Nanobody mutations against a Treponema DUF4406 protein

The target is a DUF4406 domain-containing protein from an uncultured Treponema sp.

Target sequence: MTEKGRKKRVYISGQITGLDEREYRAFFNKAEDVLRQFGYEPINPTALDETENTEHWSWHDYMKRDIKLLCGCDYIYLLPNWRNSKGAKFEYMIADMLQIPCLNLQDIQEATE

Starting nanobody, numbered sequentially along the chain: EVQLLESGGGLVQAGDSLRLSCAASGRTRSILAMGWFRQAPGKEREFVAAINWEGGYTYYADSVKGRFTISRDNAKNTVYLQMNSLKPEDTAIYYCAALYAESSSSNNRRTATIYWGQGTQVTVSS

A model of the two together, with the target as the first chain:
């Protein structure tokens, strides 16, 4: 809608390594749904692989892509498991240094279960 | 402390309309979004509608699109849910929810917390 301001973009950060694909996708996708319900534009890094050729990507390739995505966002949302993840902790440190505020929706996510 | 005060519920006939209101008090300058959830007897609480304060965007559950309209009054920190063409399956306790950004001494550590109202009963008889 051209008369409305641009939706605020929220980068979703959390554990991927150490979880099976079904498990981490469930966490990221649930956060995405809740953020959309409140009128945000979620940036879900786990949803982007189908549009990119990631077959030969290292962990560092993913981190570079994801840092670029984070830098384009107005907020970072940290999944509850974020402290178990080197990538998520690094993303939080970047967000903190770049003054990208944190948005915590844990209560809504729990209420909708 | 944030308080959410719902009003406008009641008993109506199928096909009728109701308008729910939710007024936010306390730390109202930091509201990011407000919305409505509902819980029918024996069911889980489900999303109904929300409006984002930062961009004015609205979002609706598929089951209410075209029948319910969410709007806001910025001066009163109040959100409204206009419920038209009500059906018996709309019977539920309707809860107001607010995403409220906490003030912080940190430059960029703005945390948002969800606050819930006490609920208002909507009953639609056939």
């Amino acid at each position: 809608m051209t008369e409305k301001g641009r939706k605020k973009r929220v980068y979703i950060s959390g554990q991927i390594t150490g979880l099976d694909e079904r498990e981490y996708r469930a966490f990221f996708n649930k956060a995405e749904d809740v953020l959309r319900q409140f009128g945000y534009e979620p940036i879900n890094p786990t949803a982007l692989d189908e549009t990119e050729n990631t077959e030969h990507w290292s962990w560092h390739d993913y981190m570079k892509r994801d840092i670029k995505l984070l830098c384009g966002c107005d907020y970072i949302y940290l999944l509850p498991n974020w402290r178990n993840s080197k990538g998520a902790k690094f993303e939080y440190m970047i967000a903190d240094m770049l003054q990208i505020p944190c948005l915590n929706l844990q209560d809504i996510q729990e209420a909708t279960e | 402390e944030v308080q959410l005060l719902e009003s406008g519920g009641g008993l109506v006939q199928a096909g009728d309309s109701l308008r729910l209101s939710c007024a936010a008090s306390g730390r109202t300058r930091s509201i990011l979004a407000m919305g409505w959830f509902r819980q029918a007897p024996g069911k889980e609480r489900e999303f109904v509608a929300a409006i984002n304060w930062e961009g004015g965007y609205t979002y609706y559950a598929d089951s209410v699109k075209g029948r319910f309209t969410i709007s806001r009054d910025n001066a009163k920190n109040t959100v409204y849910l206009q419920m038209n063409s009500l059906k018996p399956e709309d019977t539920a306790i309707y809860y107001c929810a607010a995403l409220y950004a906490e003030s912080s001494s940190s430059n960029n550590r703005r945390t948002a917390t969800i606050y819930w109202g006490q609920g208002t009963q909507v009953t639609v008889s056939s």

All structures and binding outcomes here come from computation rather than measurement.

What does Gly55Leu do in the nanobody's CDR2? It is predicted to be deleterious. The glycine only grazes target Lys4 and Gly5, and with leucine the complex cannot be modelled reliably. The loop may need glycine's small size or backbone freedom.

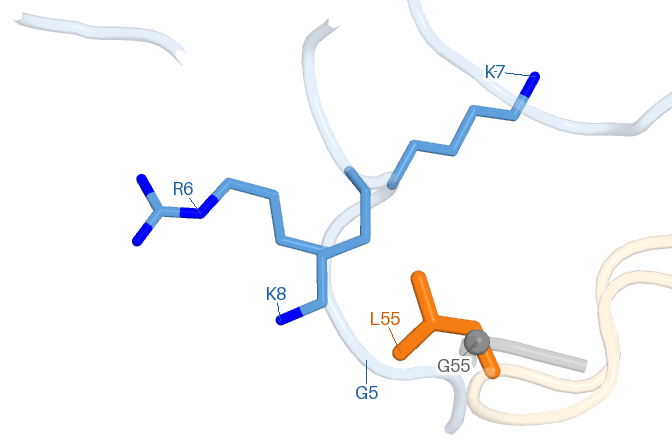
Gly55Leu, overlaid on the earlier pose, near target Gly5, Arg6, Lys7 and Lys8, with the old side chain gray, the new one orange and target residues blue. Each close-up shows one of several predicted models, with close polar atoms joined by dashes; the discussion ignores those that don't recur across predictions.

How does Arg109Ser/Ala112Leu in CDR3 compare with the incumbent, the best design so far? The pair is predicted to be neutral. Binder residue 109 trades a faint contact with target Tyr92 for one with Cys102. Leu112 rests against target Leu103 and Leu105 and forms a backbone hydrogen bond with Asn104, where alanine only skimmed the surface. The added contacts bring no net advantage, and the starting design stays.

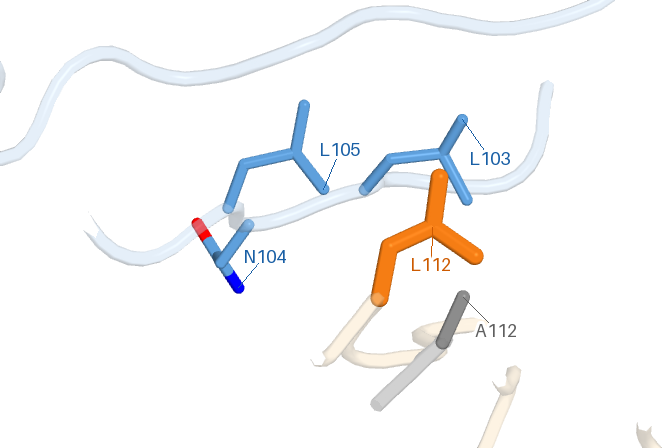
Ala112Leu with target Leu103, Asn104 and Leu105.

What about Arg109Lys, which keeps the positive charge? Predicted affinity is essentially unchanged. Lysine lies against target Cys102 instead of brushing Tyr92, and binder Arg110 gains a backbone hydrogen bond to Cys102. With serine also tolerated, position 109 seems undemanding in this design.

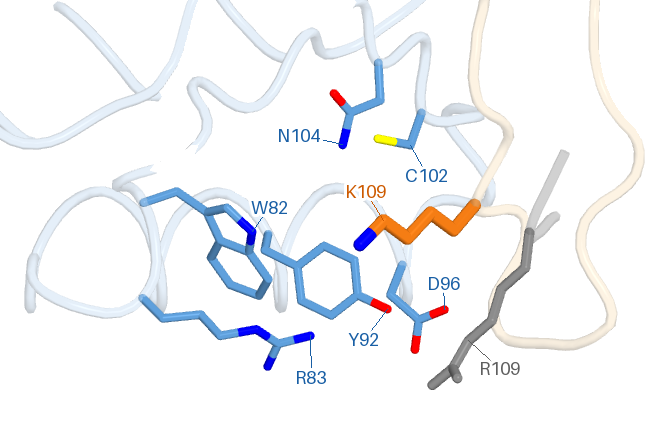
Arg109Lys with target Trp82, Arg83, Tyr92, Asp96, Cys102 and Asn104.

Does Asn108Ser, next door in CDR3, matter? In silico it performs on a par with the incumbent. The asparagine hydrogen-bonds to the backbone of target Asp96, while the shorter serine makes no lasting contact. That bond appears dispensable, perhaps because water can replace it.

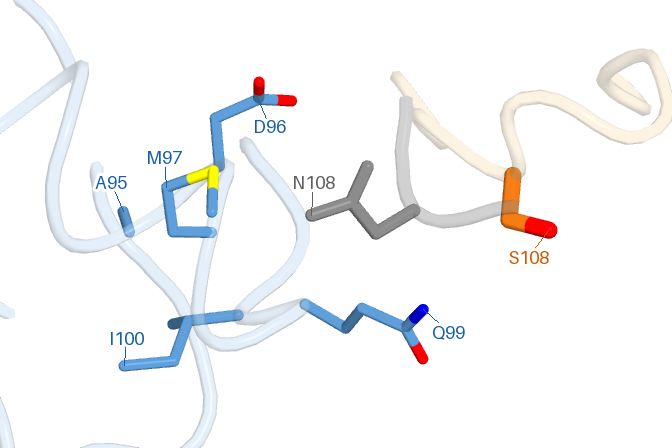
Asn108Ser with target Ala95, Asp96, Met97, Gln99 and Ile100.

How does Leu32Phe fare in CDR1? The round ends in a predicted loss. The leucine lightly touches target Tyr40, and the phenylalanine variant has no dependable placement on the target. A rigid ring may be too bulky here.

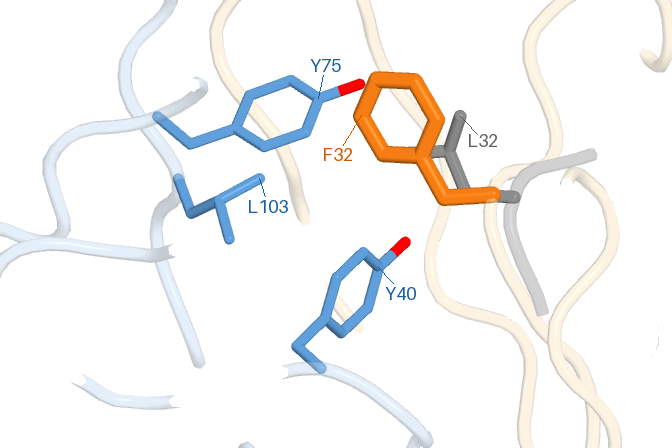
Leu32Phe with target Tyr40, Tyr75 and Leu103.

What follows from Leu99Ala/Asn108Ile in CDR3? Predicted affinity decreases, and the binding arrangement becomes uncertain. Binder Leu99 had leaned on target Phe38 and Tyr40, rings that alanine would struggle to reach, and isoleucine cannot make the side-chain hydrogen bond of binder Asn108. Since serine was tolerated at 108, losing the leucine is a plausible cause, but neither mutation is tested alone.

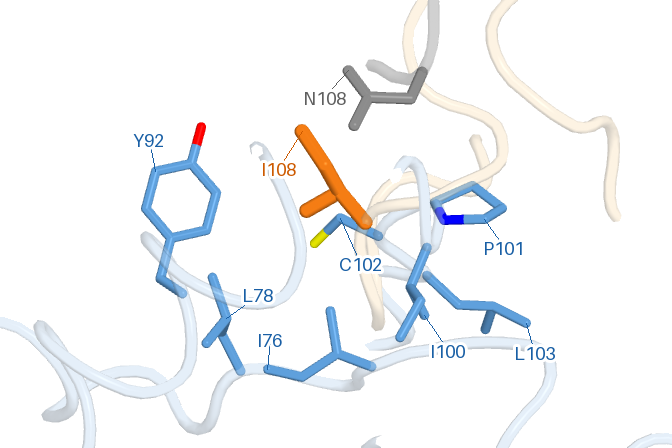
Asn108Ile, overlaid on the earlier pose, with target Ile76, Leu78, Tyr92, Ile100, Pro101, Cys102 and Leu103.

And Gly55Phe, an aromatic ring in CDR2? It underperforms the incumbent in silico. The glycine's slight contact with target Lys4 and Gly5 again gives way to an unreliable model. Both large hydrophobic replacements lose, suggesting a need for little bulk or a flexible backbone.

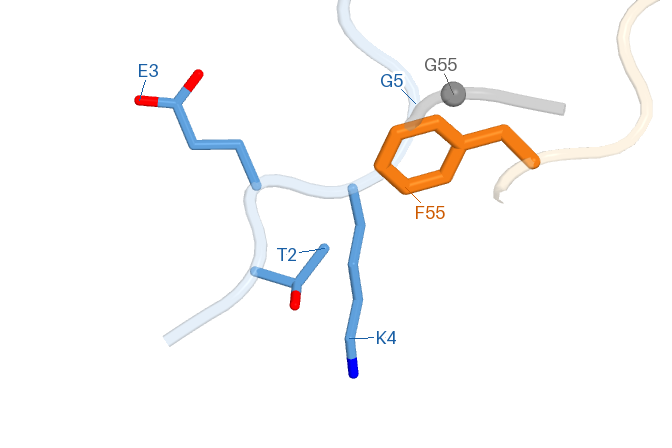
Gly55Phe with target Thr2, Glu3, Lys4 and Gly5.

What is the effect of Asn52Leu, also in CDR2? This mutation is predicted to be deleterious. The asparagine hydrogen-bonds to the backbone of target Phe38 and sits against Gly39. Leucine is similar in size but cannot supply that bond, which may be why no convincing complex emerges.

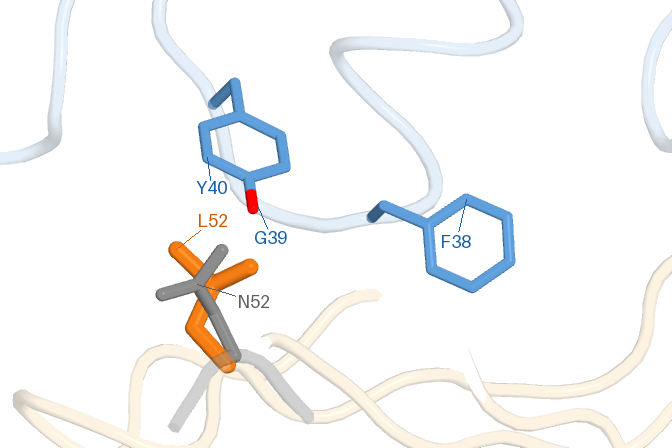
Asn52Leu, overlaid on the earlier pose, with target Phe38, Gly39 and Tyr40.

Where does Ala101Leu in CDR3 lead? Predicted affinity increases greatly, and this variant becomes the incumbent. The alanine had no consistent target contact, and the leucine only just reaches target Pro101, too little to explain the gain. Elsewhere, binder Leu32 now meets target Tyr75, binder Phe37 meets target Ile108, and binder Arg110 forms a backbone hydrogen bond with target Cys102. The leucine may help CDR3 settle into a shape that seats the whole nanobody better.

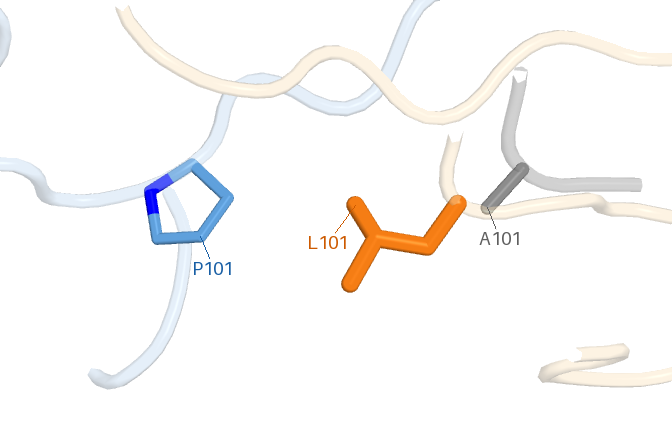
Ala101Leu with target Pro101.

With Leu101 in place, what does Tyr59Arg do in CDR2? It is predicted to be neutral. The tyrosine lies against target Gln37. Arginine keeps that contact and adds contact with target Arg36, including a hydrogen bond to its backbone, but brings its positive charge close to target Lys7. Repulsion may cancel the benefit.

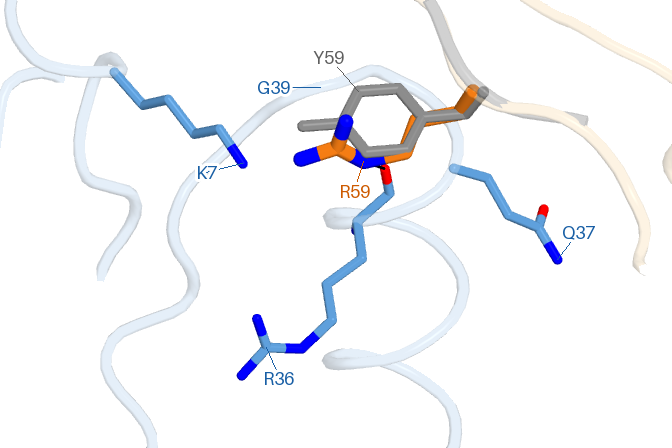
Tyr59Arg with target Lys7, Arg36, Gln37 and Gly39.

How does Ala50His/Ile114Leu, spanning CDR2 and CDR3, perform? The result is a large predicted loss. Binder Ala50 was snug against target Phe38, whereas histidine only brushes Phe38 and Gly39. Leu114 keeps the isoleucine's contacts with target Leu105 and Ile108 and adds Phe38. The nanobody shifts, and its Ala33 and Asn52 lose their contact and hydrogen bond, respectively, with target Phe38. Histidine may crowd the site, though this round cannot separate the mutations.

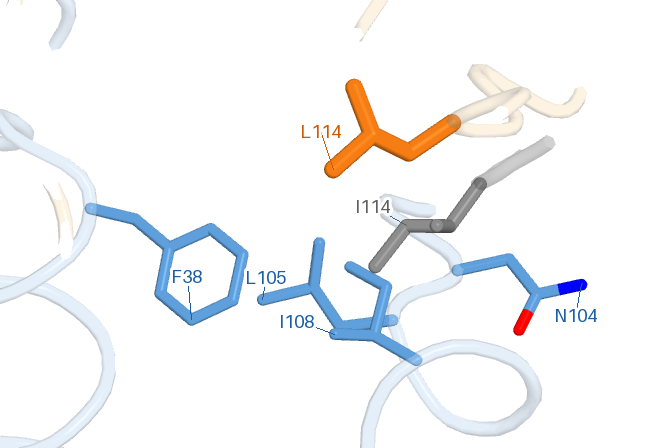
Ile114Leu in the double mutant, with target Phe38, Asn104, Leu105 and Ile108.

What happens with Ala112Trp in CDR3? Predicted affinity decreases sharply, with no trustworthy model of the complex. In the incumbent, the alanine touches target Leu103 and makes backbone hydrogen bonds with Cys102 and Asn104. Leucine was accommodated in an earlier double mutant, but the much larger tryptophan probably forces these backbones apart.

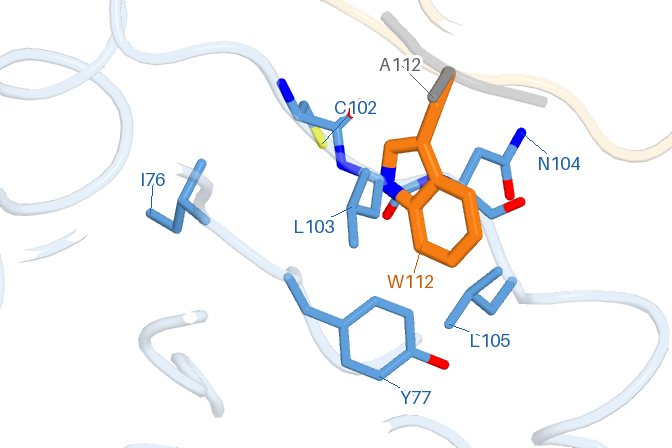
Ala112Trp, overlaid on the earlier pose, with target Ile76, Tyr77, Cys102, Leu103, Asn104 and Leu105.

Does the neighbouring mutation Thr111Met make a difference? No appreciable change is predicted. Threonine skims target Cys102 and Asn104, while the longer methionine lies against Cys102, and binder Arg110 gains contact with target Pro101. This stretch may depend more on its backbone than on added side-chain contact.

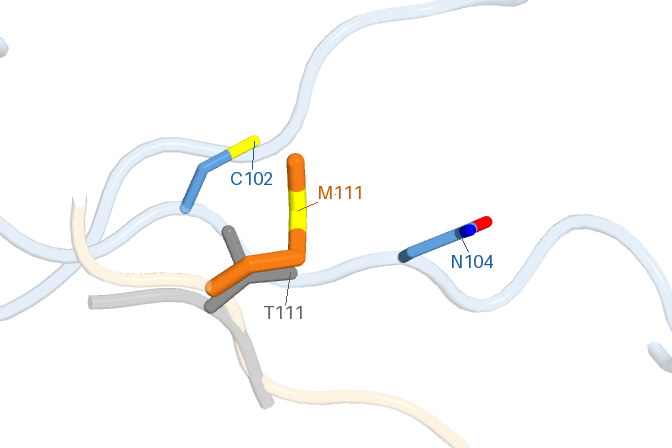
Thr111Met with target Cys102 and Asn104.

What does Ile114Leu do by itself? It outperforms the incumbent in silico and replaces it. Both side chains contact target Leu105 and Ile108, but leucine, branching farther from the backbone, also reaches Phe38 and seems to fit this hydrophobic patch better. The result points to Ala50His as the source of the earlier double mutant's loss.

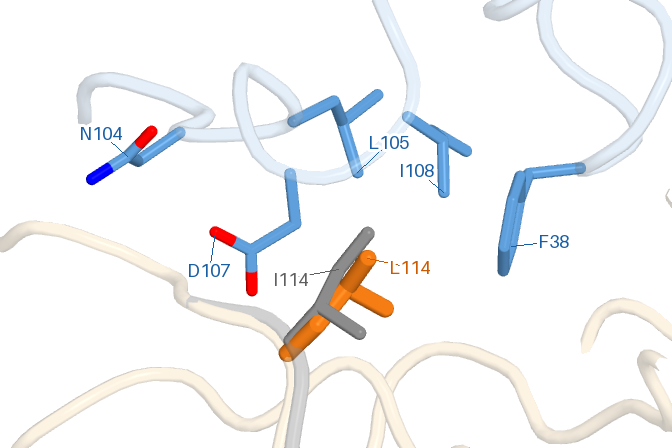
Ile114Leu with target Phe38, Asn104, Leu105, Asp107 and Ile108.

And if the same position changes again, with Leu114His? That is predicted to be strongly deleterious. The leucine nestles among target Phe38, Leu105 and Ile108, while the histidine variant cannot be placed with any certainty. A polar ring probably suits these nonpolar neighbours poorly.

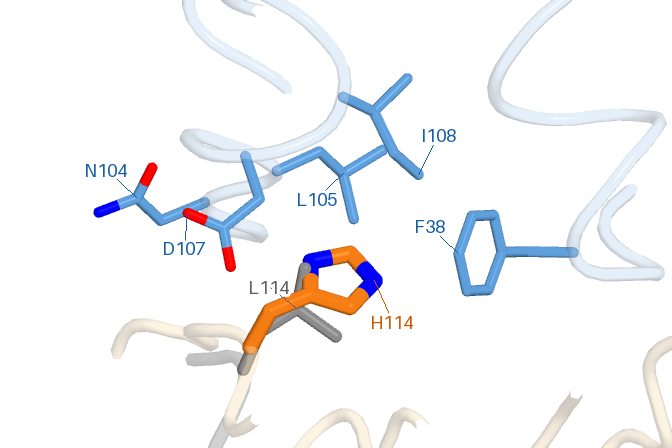
Leu114His with target Phe38, Asn104, Leu105, Asp107 and Ile108.

How does Leu32Ile compare in CDR1? Predicted affinity holds about steady, so Leu32 stays. Both isomers rest against target Tyr75. Given the earlier loss with phenylalanine, a medium aliphatic side chain seems to fit here, whichever way it branches.

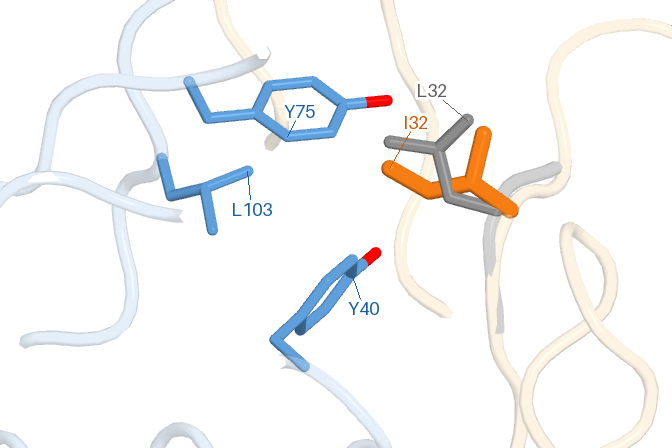
Leu32Ile with target Tyr40, Tyr75 and Leu103.

What comes of Arg110Ile, which removes a charge from CDR3? The mutation is predicted to be neutral. Isoleucine preserves both the contact with target Pro101 and the backbone hydrogen bond with target Cys102. Neither requires a charge, which likely explains the tolerance.

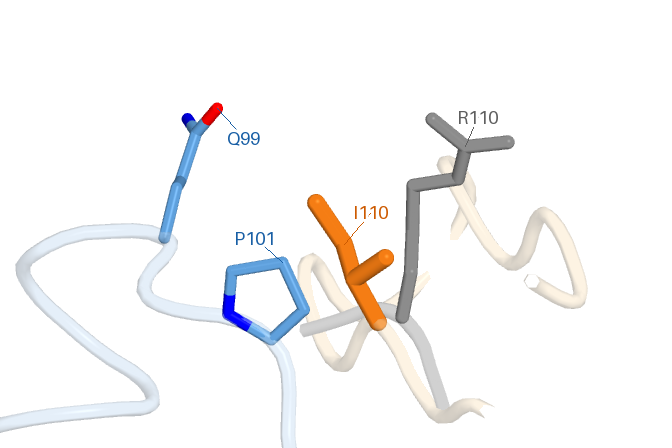
Arg110Ile with target Gln99 and Pro101.

What does Ala33Val/Thr113Asn do across CDR1 and CDR3? It gives a predicted gain and becomes the incumbent. Val33 keeps the alanine's contact with target Phe38 and extends to Tyr40, which binder Leu99 now leaves. Asn113 hydrogen-bonds to target Asn104, which threonine only grazed. Fuller hydrophobic packing and a matched polar partner could both help, but their contributions are not separated.

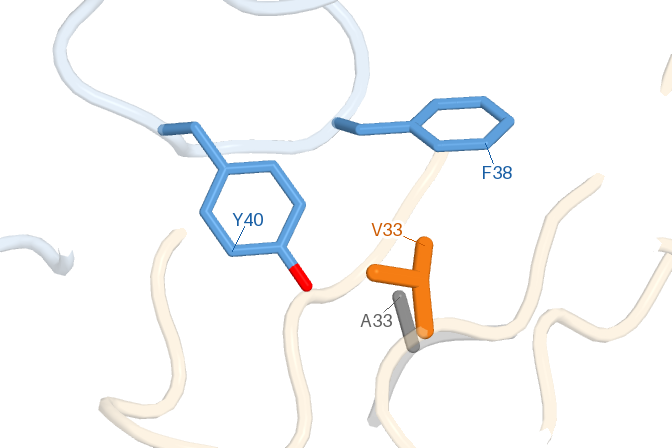
Ala33Val with target Phe38 and Tyr40.

The best design overall carries Ala33Val/Ala101Leu/Thr113Asn/Ile114Leu. It far outperforms the starting nanobody in silico, and its interface is modelled with confidence.

Final sequence: EVQLLESGGGLVQAGDSLRLSCAASGRTRSILVMGWFRQAPGKEREFVAAINWEGGYTYYADSVKGRFTISRDNAKNTVYLQMNSLKPEDTAIYYCAALYLESSSSNNRRTANLYWGQGTQVTVSS

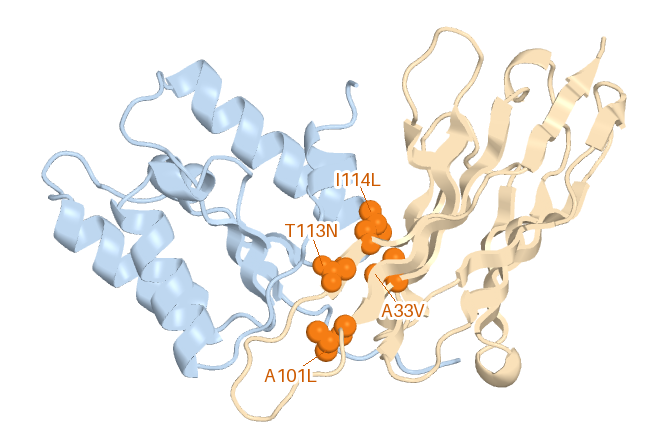
The final complex, with the target pale blue, the nanobody pale orange and side chains that differ from the start as orange spheres.

So what does this target want from a binder? The predictions favor close-fitting hydrophobic side chains around the target's helical Phe38, supplied by binder Val33, Phe37, Ala50, Leu99 and Leu114. At binder position 114, which also meets target Ile108, leucine is preferred to isoleucine. They also favor leucine at binder position 101, the largest single predicted gain, and leucine or isoleucine at 32, against target Tyr75.

Polar contacts surround this core. Binder Asn52 bonds to the backbone of target Phe38, binder Asn113 to target Asn104, and binder Glu54, never varied, to target Tyr40 and Tyr75. The backbone at binder positions 110 and 112 pairs with target Cys102 and Asn104, leaving some freedom in the side chains from 108 to 111.

The predictions disfavor large hydrophobic replacements for binder Gly55, phenylalanine at 32, leucine at 52, tryptophan at 112, histidine at 114 and probably at 50, and the combination Leu99Ala/Asn108Ile. Extra contacts alone often leave predicted affinity unchanged, so the better guide is whether a side chain fits its space and preserves the hydrogen bonds to target Phe38, Cys102 and Asn104.